# Side-chain changes in a minibinder against a peptidase

The target is a peptidase.

Target sequence: MTTVVIDFKEGKVLADRQTTQTHYEKFSIFHMVTGTEPKINKDSFSIEANDKIHKVGDVVLVGSGDRDEVLRLVKEYTHRNHIPKPKTDNVTLAVVRKKGDGLFVELYDGKKGKYSWNSPVWDFNIIQGNENTITFGSGGDYAYGAIKAGLTSEEAMVAASKCDKYTSFEYDVVTL

Starting binder sequence: MLIRLSTRVEPLPGESDDEFAERFREIREAFEEYFDSVEEGEDPEEALAELERRLRRLQRPRQ

Predicted structure:
Amino acid sequence: MTTVVIDFKEGKVLADRQTTQTHYEKFSIFHMVTGTEPKINKDSFSIEANDKIHKVGDVVLVGSGDRDEVLRLVKEYTHRNHIPKPKTDNVTLAVVRKKGDGLFVELYDGKKGKYSWNSPVWDFNIIQGNENTITFGSGGDYAYGAIKAGLTSEEAMVAASKCDKYTSFEYDVVTL
Amino acid sequence: MLIRLSTRVEPLPGESDDEFAERFREIREAFEEYFDSVEEGEDPEEALAELERRLRRLQRPRQ
Repeated sequence: MTTVVIDFKEGKVLADRQTTQTHYEKFSIFHMVTGTEPKINKDSFSIEANDKIHKVGDVVLVGSGDRDEVLRLVKEYTHRNHIPKPKTDNVTLAVVRKKGDGLFVELYDGKKGKYSWNSPVWDFNIIQGNENTITFGSGGDYAYGAIKAGLTSEEAMVAASKCDKYTSFEYDVVTL
Repeated sequence: MLIRLSTRVEPLPGESDDEFAERFREIREAFEEYFDSVEEGEDPEEALAELERRLRRLQRPRQ
């Protein structure tokens, strides 16, 4: 859960610092004997600076969704200069680079396969320009609305934090 | 203004992880070459037709 803002005009990437994890654990020791499974649900979260925006050479990577999947993708990109198959549809990753007076963005959006038994697939986008904004993550639409209402990208991150319980007030900014 | 182009990239039947990575690299190159061509003054319709032709070839199932 995350809010990401990519500002093409100012050449910057913004992301909040909150990681939220919902824990669904099946405790099977007693249940193997009794035939029942307790379900444990809880949310836990952490606020960590510089955890969502990753600098790799001249590019900036930023992701939302399943944190372990995002980190796996960043690791593969860092070591092998490619983006592998998604293991979950709960992932969005942006690979952002400077181009001219604007940005060139590769956006990888994890999607369910055509059939339920298929592995996840990428909805792959290239987005280029020197004005406007794209946003994603659980707070992305709130941030987008704020920007269209005339707020700056930084103000939009704060606005998203007030609307989305999965977006921290604290955020990181990287300028390219 | 922003220019946005997209395609869906599915693993092909029998495709290994390394083969997927290479095919995806070629897809990324095709998109980059489209944007470079248009930026250099090439006819956008011709550049788009070439991109579409490359994508069809790259995403066709193997025989």

All structures and shifts in binding described here are computed, and none has been measured.

## The binder's helix and the paired strands

The candidate E15W+A21F+E32N+D36R scores below the starting design, which serves as the template. In the binder's helix, E32 and D36 form salt bridges with the target's R97 and K99, and neither N32 nor R36 replaces them. W15 and F21 add bulk without finding new partners. Removing acids from a basic patch is a plausible cost, although the changes are not separated.

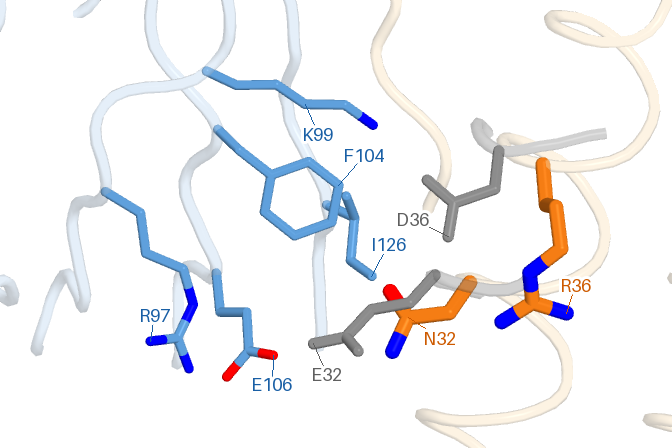
E32N and D36R near the target's R97, K99 and F104, with old side chains in gray, new ones in orange and target residues in blue. Each close-up shows one of several predicted models, with close polar atoms joined by dashes; some don't hold up in repeat predictions, and the text doesn't count them.

T7I is predicted to weaken binding. Position 7 lies in the binder's strand and keeps its backbone hydrogen bond to the target's F124. The isoleucine also leans against that ring, but the binder's I27 loses contact with it, so the new packing may merely displace the old.

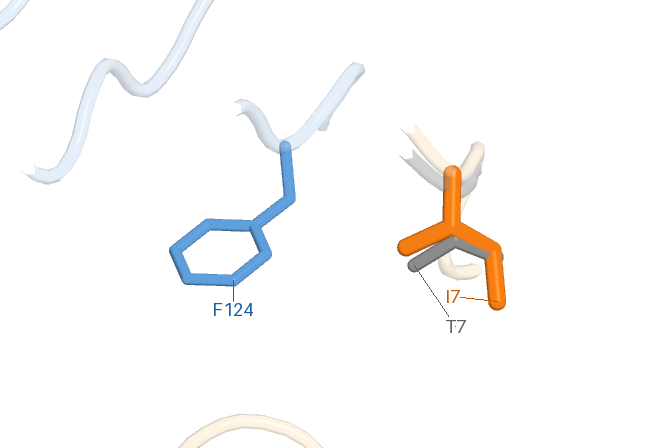
T7I beside the target's F124.

F31L+E39Q is expected to be a much weaker binder, and no reliable complex emerges. In the template's helix, F31 covers the target's F124 and I126, while E39 pairs with the target's K99. A smaller hydrophobe and a neutral amide could undermine either interaction.

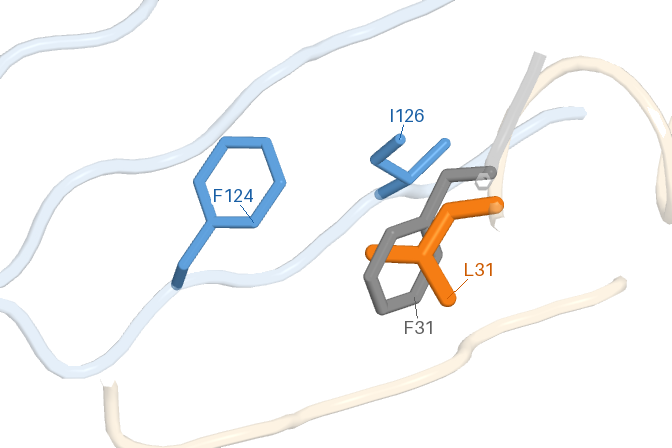
F31L with the target's F124 and I126.

R8K+R25P+R28E+E39P ranks far lower, also without a dependable binding mode. The binder's R8 and R28 ordinarily form salt bridges with the target's D123 and E106, and R28E would set one acid against another. Both prolines fall in the helix, where they remove backbone hydrogen-bond donors and may disturb the fold.

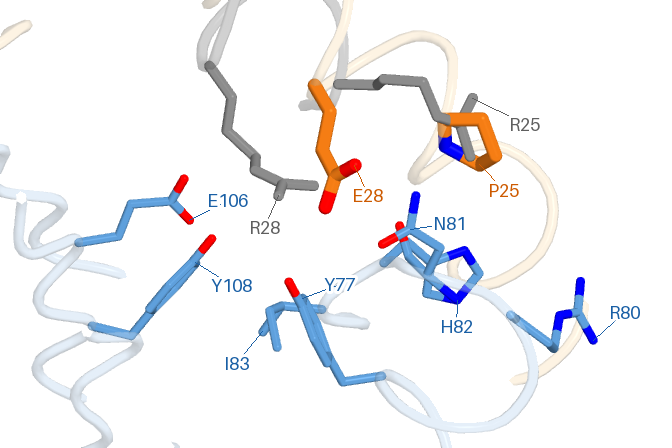
R28E and R25P, laid onto the template's pose, near the target's H82, E106 and Y108.

## The N-terminal strand and its surroundings

M1H+R8S is a poorer predicted binder. The binder's H1 gains a hydrogen bond involving the backbone with the target's N130. Its S8, however, is too short to reproduce the arginine's packing against the target's K111 and V121 or the salt bridge with D123, a loss that probably outweighs the gain.

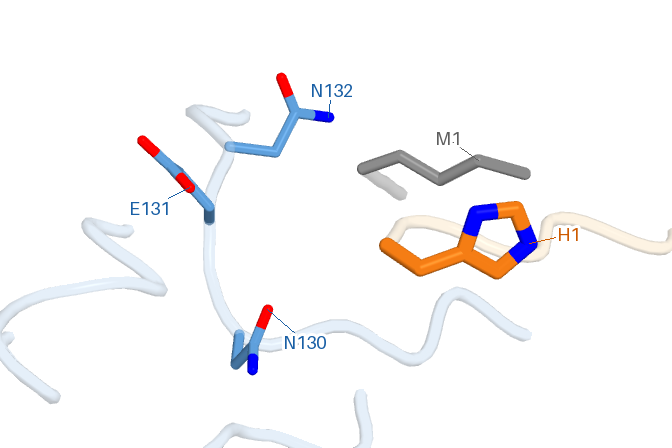
M1H beside the target's N130, E131 and N132.

R4Y+R28Q scores below the template. On the binder's strand, tyrosine preserves the arginine's contacts with the target's N125 and I127. In the helix, Q28 trades the salt bridge with the target's E106 for a hydrogen bond to Y108. The binder's L2 and P11 also lose packing, so the cost may be spread along the interface.

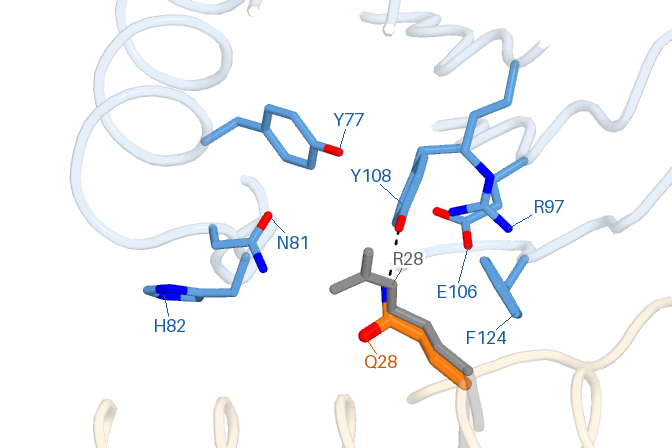
R28Q among the target's E106, Y108 and F124.

With L5I, the design is expected to be a weaker binder. Both residues make the same backbone hydrogen bond to the target's I126, and the contacts do not explain the difference.

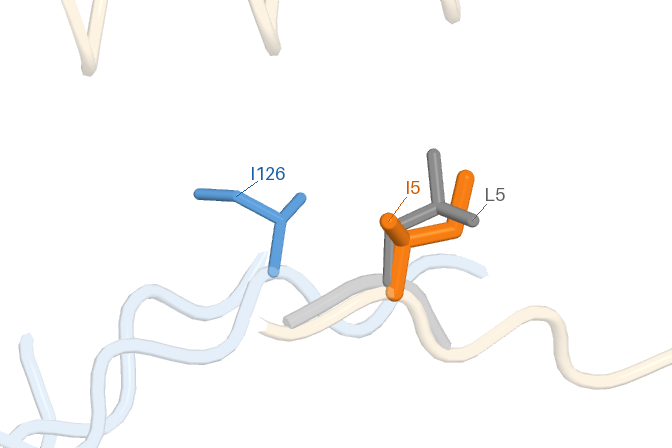
L5I opposite the target's I126.

L2N ranks lower. Just ahead of the binder's strand, leucine rests against the target's F8, I127 and N132. Asparagine keeps N132 and bonds to the backbone of N130, but leaves both hydrophobic partners, suggesting that nonpolar coverage is worth more here than a hydrogen bond.

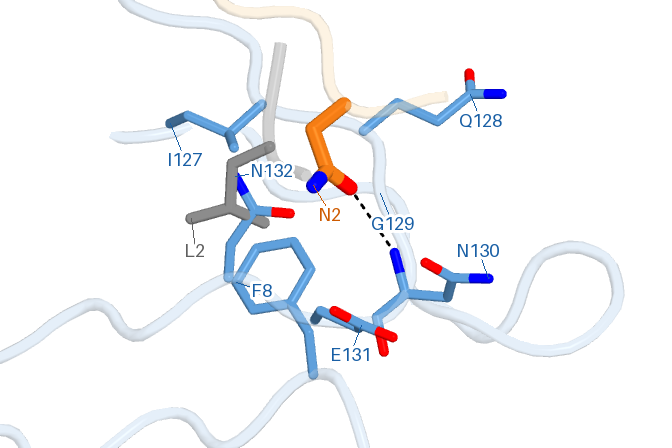
L2N near the target's F8, I127, N130 and N132.

## The helix against the target's sheet and loop

T7V+E15W+R28Y+E32R is predicted to weaken binding greatly, and its placement on the target is uncertain. It removes the binder residues that pair with the target's E106 and R97, and puts an arginine where an acid faced R97. Electrostatic mismatch is a reasonable suspect, though the strand and loop changes may contribute.

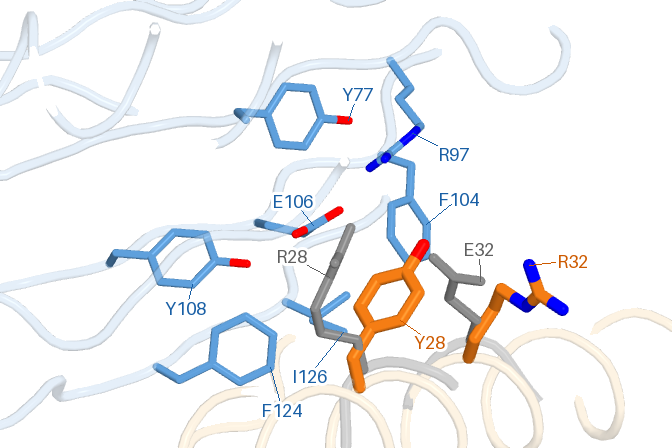
R28Y and E32R near the target's R97, F104 and E106.

F20I alone scores far below the template. The ring of the binder's F20 lies against P84 and K85 in a target loop, whereas isoleucine makes no lasting contact. The binder's E10 and P11 also lose their packing against the target's V121 and K85. The phenylalanine therefore appears to support this whole end of the interface.

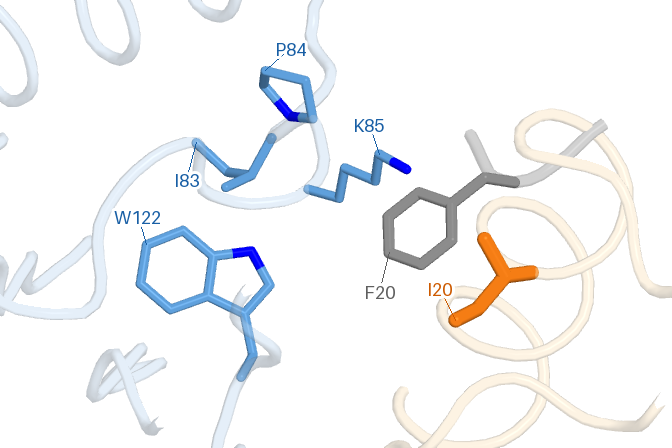
F20I beside the target's P84, K85 and W122.

F24L is a better predicted binder and becomes the template. In the binder's helix, phenylalanine touches the target's Y108, W122 and F124; leucine keeps Y108 and F124 and exchanges W122 for I83. The smaller side chain may fit this hydrophobic site more comfortably. The gain comes even though the binder's R8 and E32 lose their salt bridges with the target's D123 and R97, so neither pairing seems essential. E32 also moves clear of the like-charged E106 on the target.

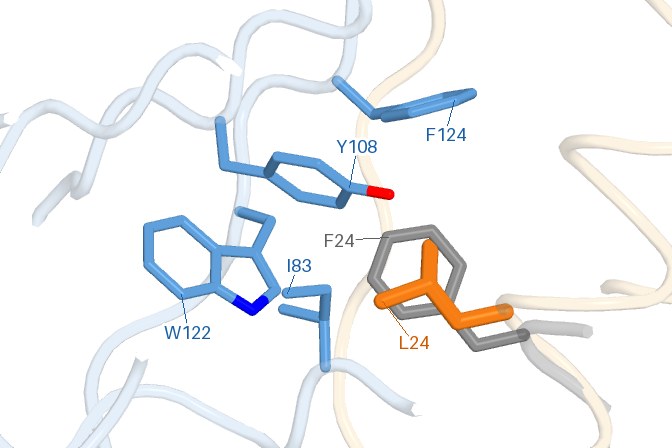
F24L among the target's I83, Y108, W122 and F124.

A21W ranks far lower than this new template. The binder's alanine sits against the target's H82. Tryptophan extends to the target's I83 as well, but the binder's L24 loses its own contact there. Crowding is the likely reading, consistent with A21F having appeared in a lower-ranked candidate.

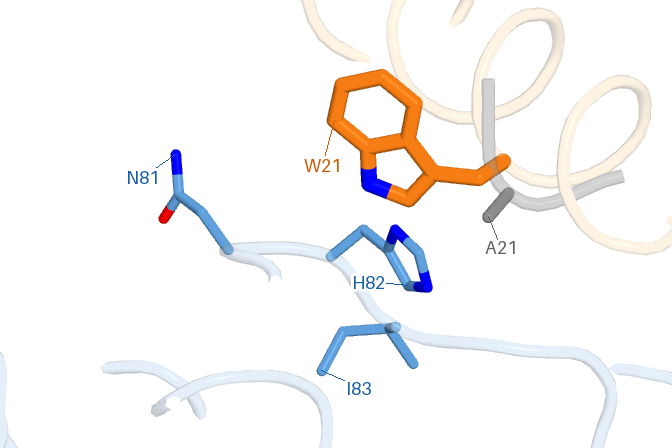
A21W against the target's N81, H82 and I83.

## The N-terminus, the connecting loop and the helix flanks

L2V+L5I is expected to be a much weaker binder. Valine at binder position 2 retains the target's N132 but loses F8, I127 and G129, while I5 keeps the strand pairing. L5I was already unfavorable alone, and the shortened reach at position 2 probably adds to the penalty.

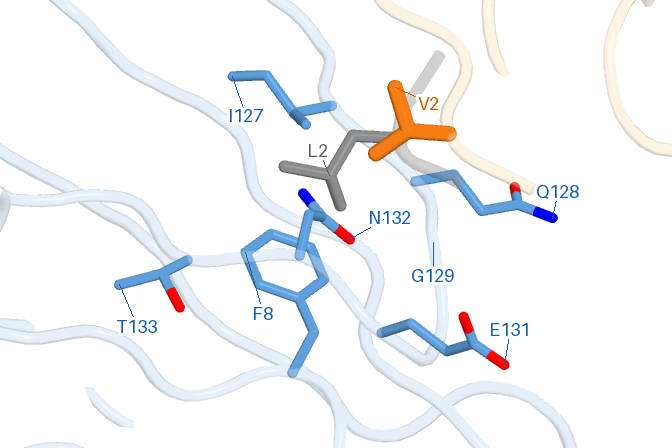
L2V near the target's F8, I127, G129 and N132.

L2M+P11Q+R25F+E39L is predicted to strengthen binding, and all four changes pass into the template. The binder's M2 preserves packing against the target's F8, I127 and N132, and Q11 adds a hydrogen bond to the target's K85. F25 settles against the target's H82, which arginine only grazed, while L39 gives up a hydrogen bond to the target's Q128. Nearby, the binder's M1 and E22 gain hydrogen bonds to the target's N130 and H82, respectively. No single change can be credited.

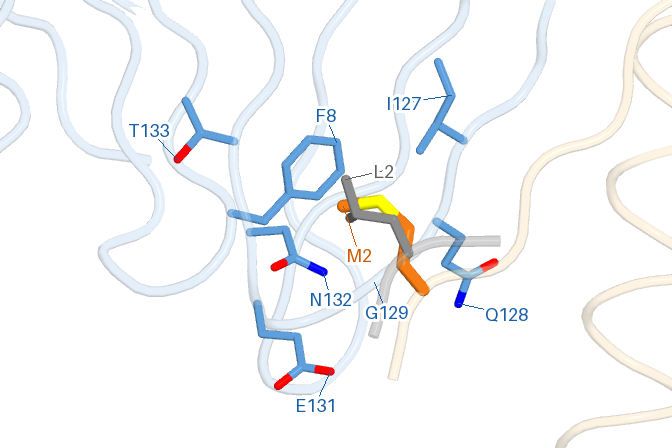
L2M with the target's F8, I127 and N132.

M2K+D18E+E22R+R28S scores far below the updated template. Like asparagine and valine before it, the binder's K2 misses the target's F8 and I127. R22 loses the hydrogen bond to the target's H82, and S28 reduces the salt bridge with the target's E106 to a hydrogen bond. E18 keeps the pairing with the target's R80, making it the least obvious suspect.

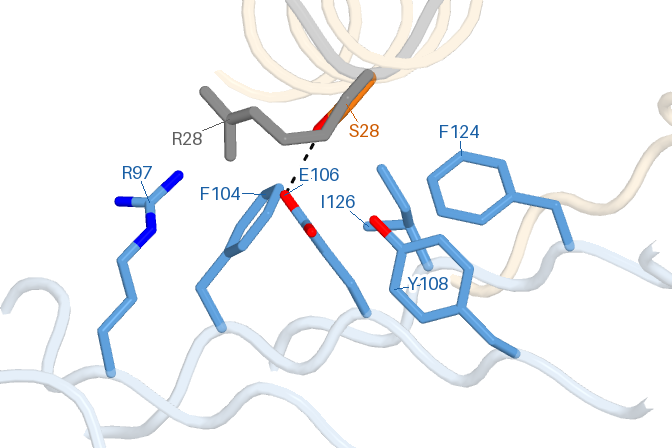
R28S near the target's R97, E106 and F124.

I3L+L5D+E10L+F20H is a far poorer predicted binder, with no trustworthy docked structure. Aspartate is a weak strand former, and here it enters the binder segment paired with the target's I126. Histidine makes position 20 more polar where phenylalanine contacts the target's P84, K85 and W122. Either could matter, as could the accompanying changes.

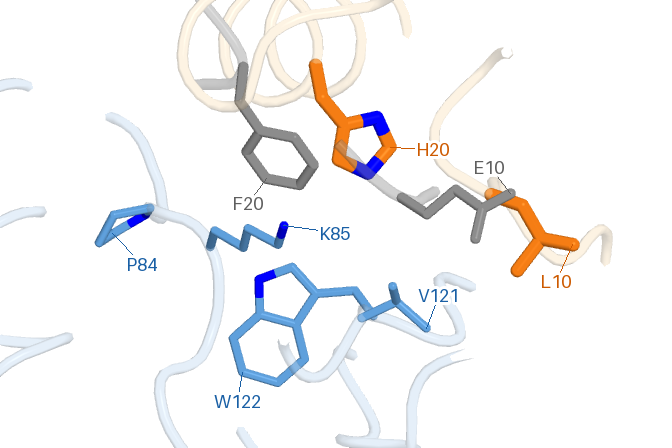
F20H and E10L near the target's P84, K85, V121 and W122.

R8N+F25L ranks far lower. The binder's N8 loses the arginine's packing against the target's V121. L25 fails to hold the target's H82, and the hydrogen bond from the binder's E22 to that histidine also disappears. Both replacements seem to lack the reach or surface of the originals.

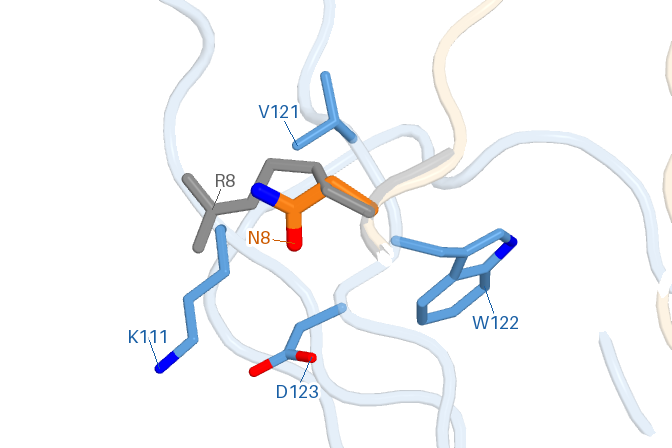
R8N beside the target's V121, W122 and D123.

D18N scores about level with the template and is not retained. The binder's salt bridge with the target's R80 becomes a hydrogen bond, suggesting that a neutral polar group serves about as well as a charge here.

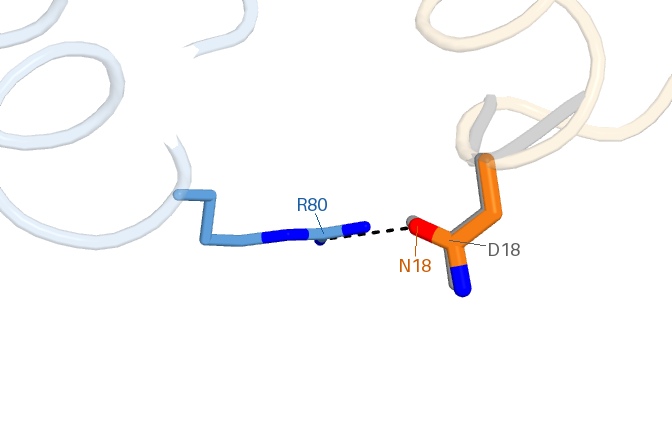
D18N opposite the target's R80.

L12F+F35V is expected to be a stronger binder and becomes the template. In the helix, V35 keeps the target's Q128 and contacts F104 in place of I126. In the loop, F12 only brushes the target's W117, but the binder's P13 now rests against it and E10 bonds to the target's N118. The binder's S6 gains a hydrogen bond to the target's N125, while M1 loses its bonds to the target's N130 and E131. A better-seated loop or helix could account for the gain, but the two changes are not tested apart.

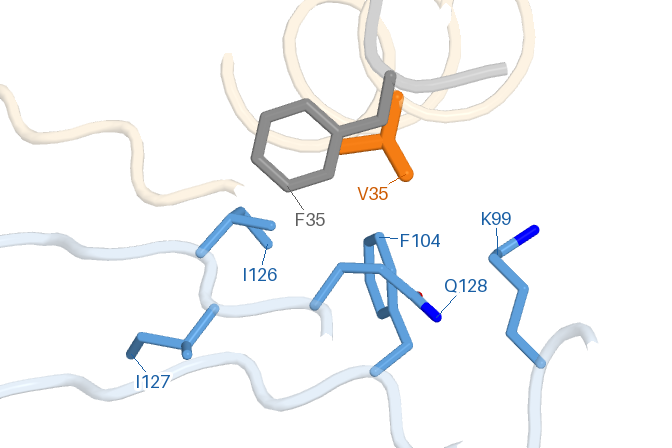
F35V among the target's F104, I126 and Q128.

## What the target favors

The best design overall carries L2M+P11Q+L12F+F24L+R25F+F35V+E39L. It ranks far higher than the starting design, and its interface is predicted with confidence.

Final binder sequence: MMIRLSTRVEQFPGESDDEFAERLFEIREAFEEYVDSVLEGEDPEEALAELERRLRRLQRPRQ

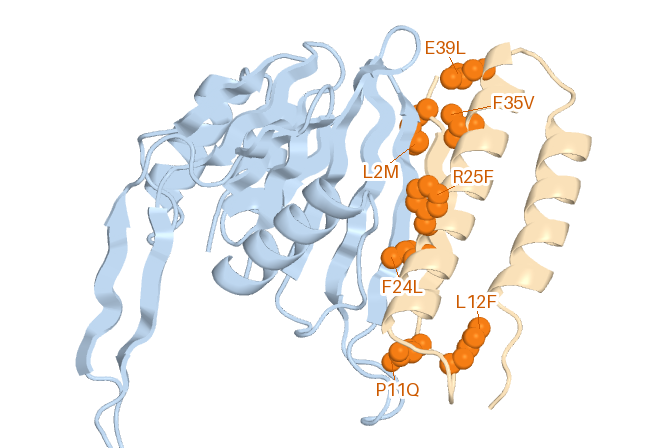
The final complex, with the target in pale blue, the binder in pale orange and side chains that differ from the start as orange spheres.

The predictions favor a binder that extends the target's sheet, with binder positions 3, 5, 7 and 9 pairing through the backbone with the target's Q128, I126, F124 and W122. Leucine is preferred to isoleucine at 5, and threonine to isoleucine at 7. Position 2 does best with leucine or methionine, long enough and nonpolar enough to cover the target's I127. Position 8 appears to suit arginine, which reaches the target's V121 and sometimes D123.

On the helix, the clearest modelled preferences are phenylalanine at 20, against the target's P84 and K85, leucine at 24, against I83, Y108 and F124, and a small residue at 21, beside H82. Evidence from combined changes also supports the binder's F25 against that histidine, F31 over the target's F124 and I126, and V35 near its F104. The favored charge pattern keeps the binder's R28 opposite the target's E106, and acids at 32 and 36 near its R97 and K99. Charge seems dispensable at binder positions 18 and 39.

The predictions argue against bulk at 21, loss of the ring at 20, short or polar residues at 2, prolines within the helix and charge reversals along its binding face. An added contact is not sufficient in itself, since several candidates gain one, lose a neighbor's and rank lower.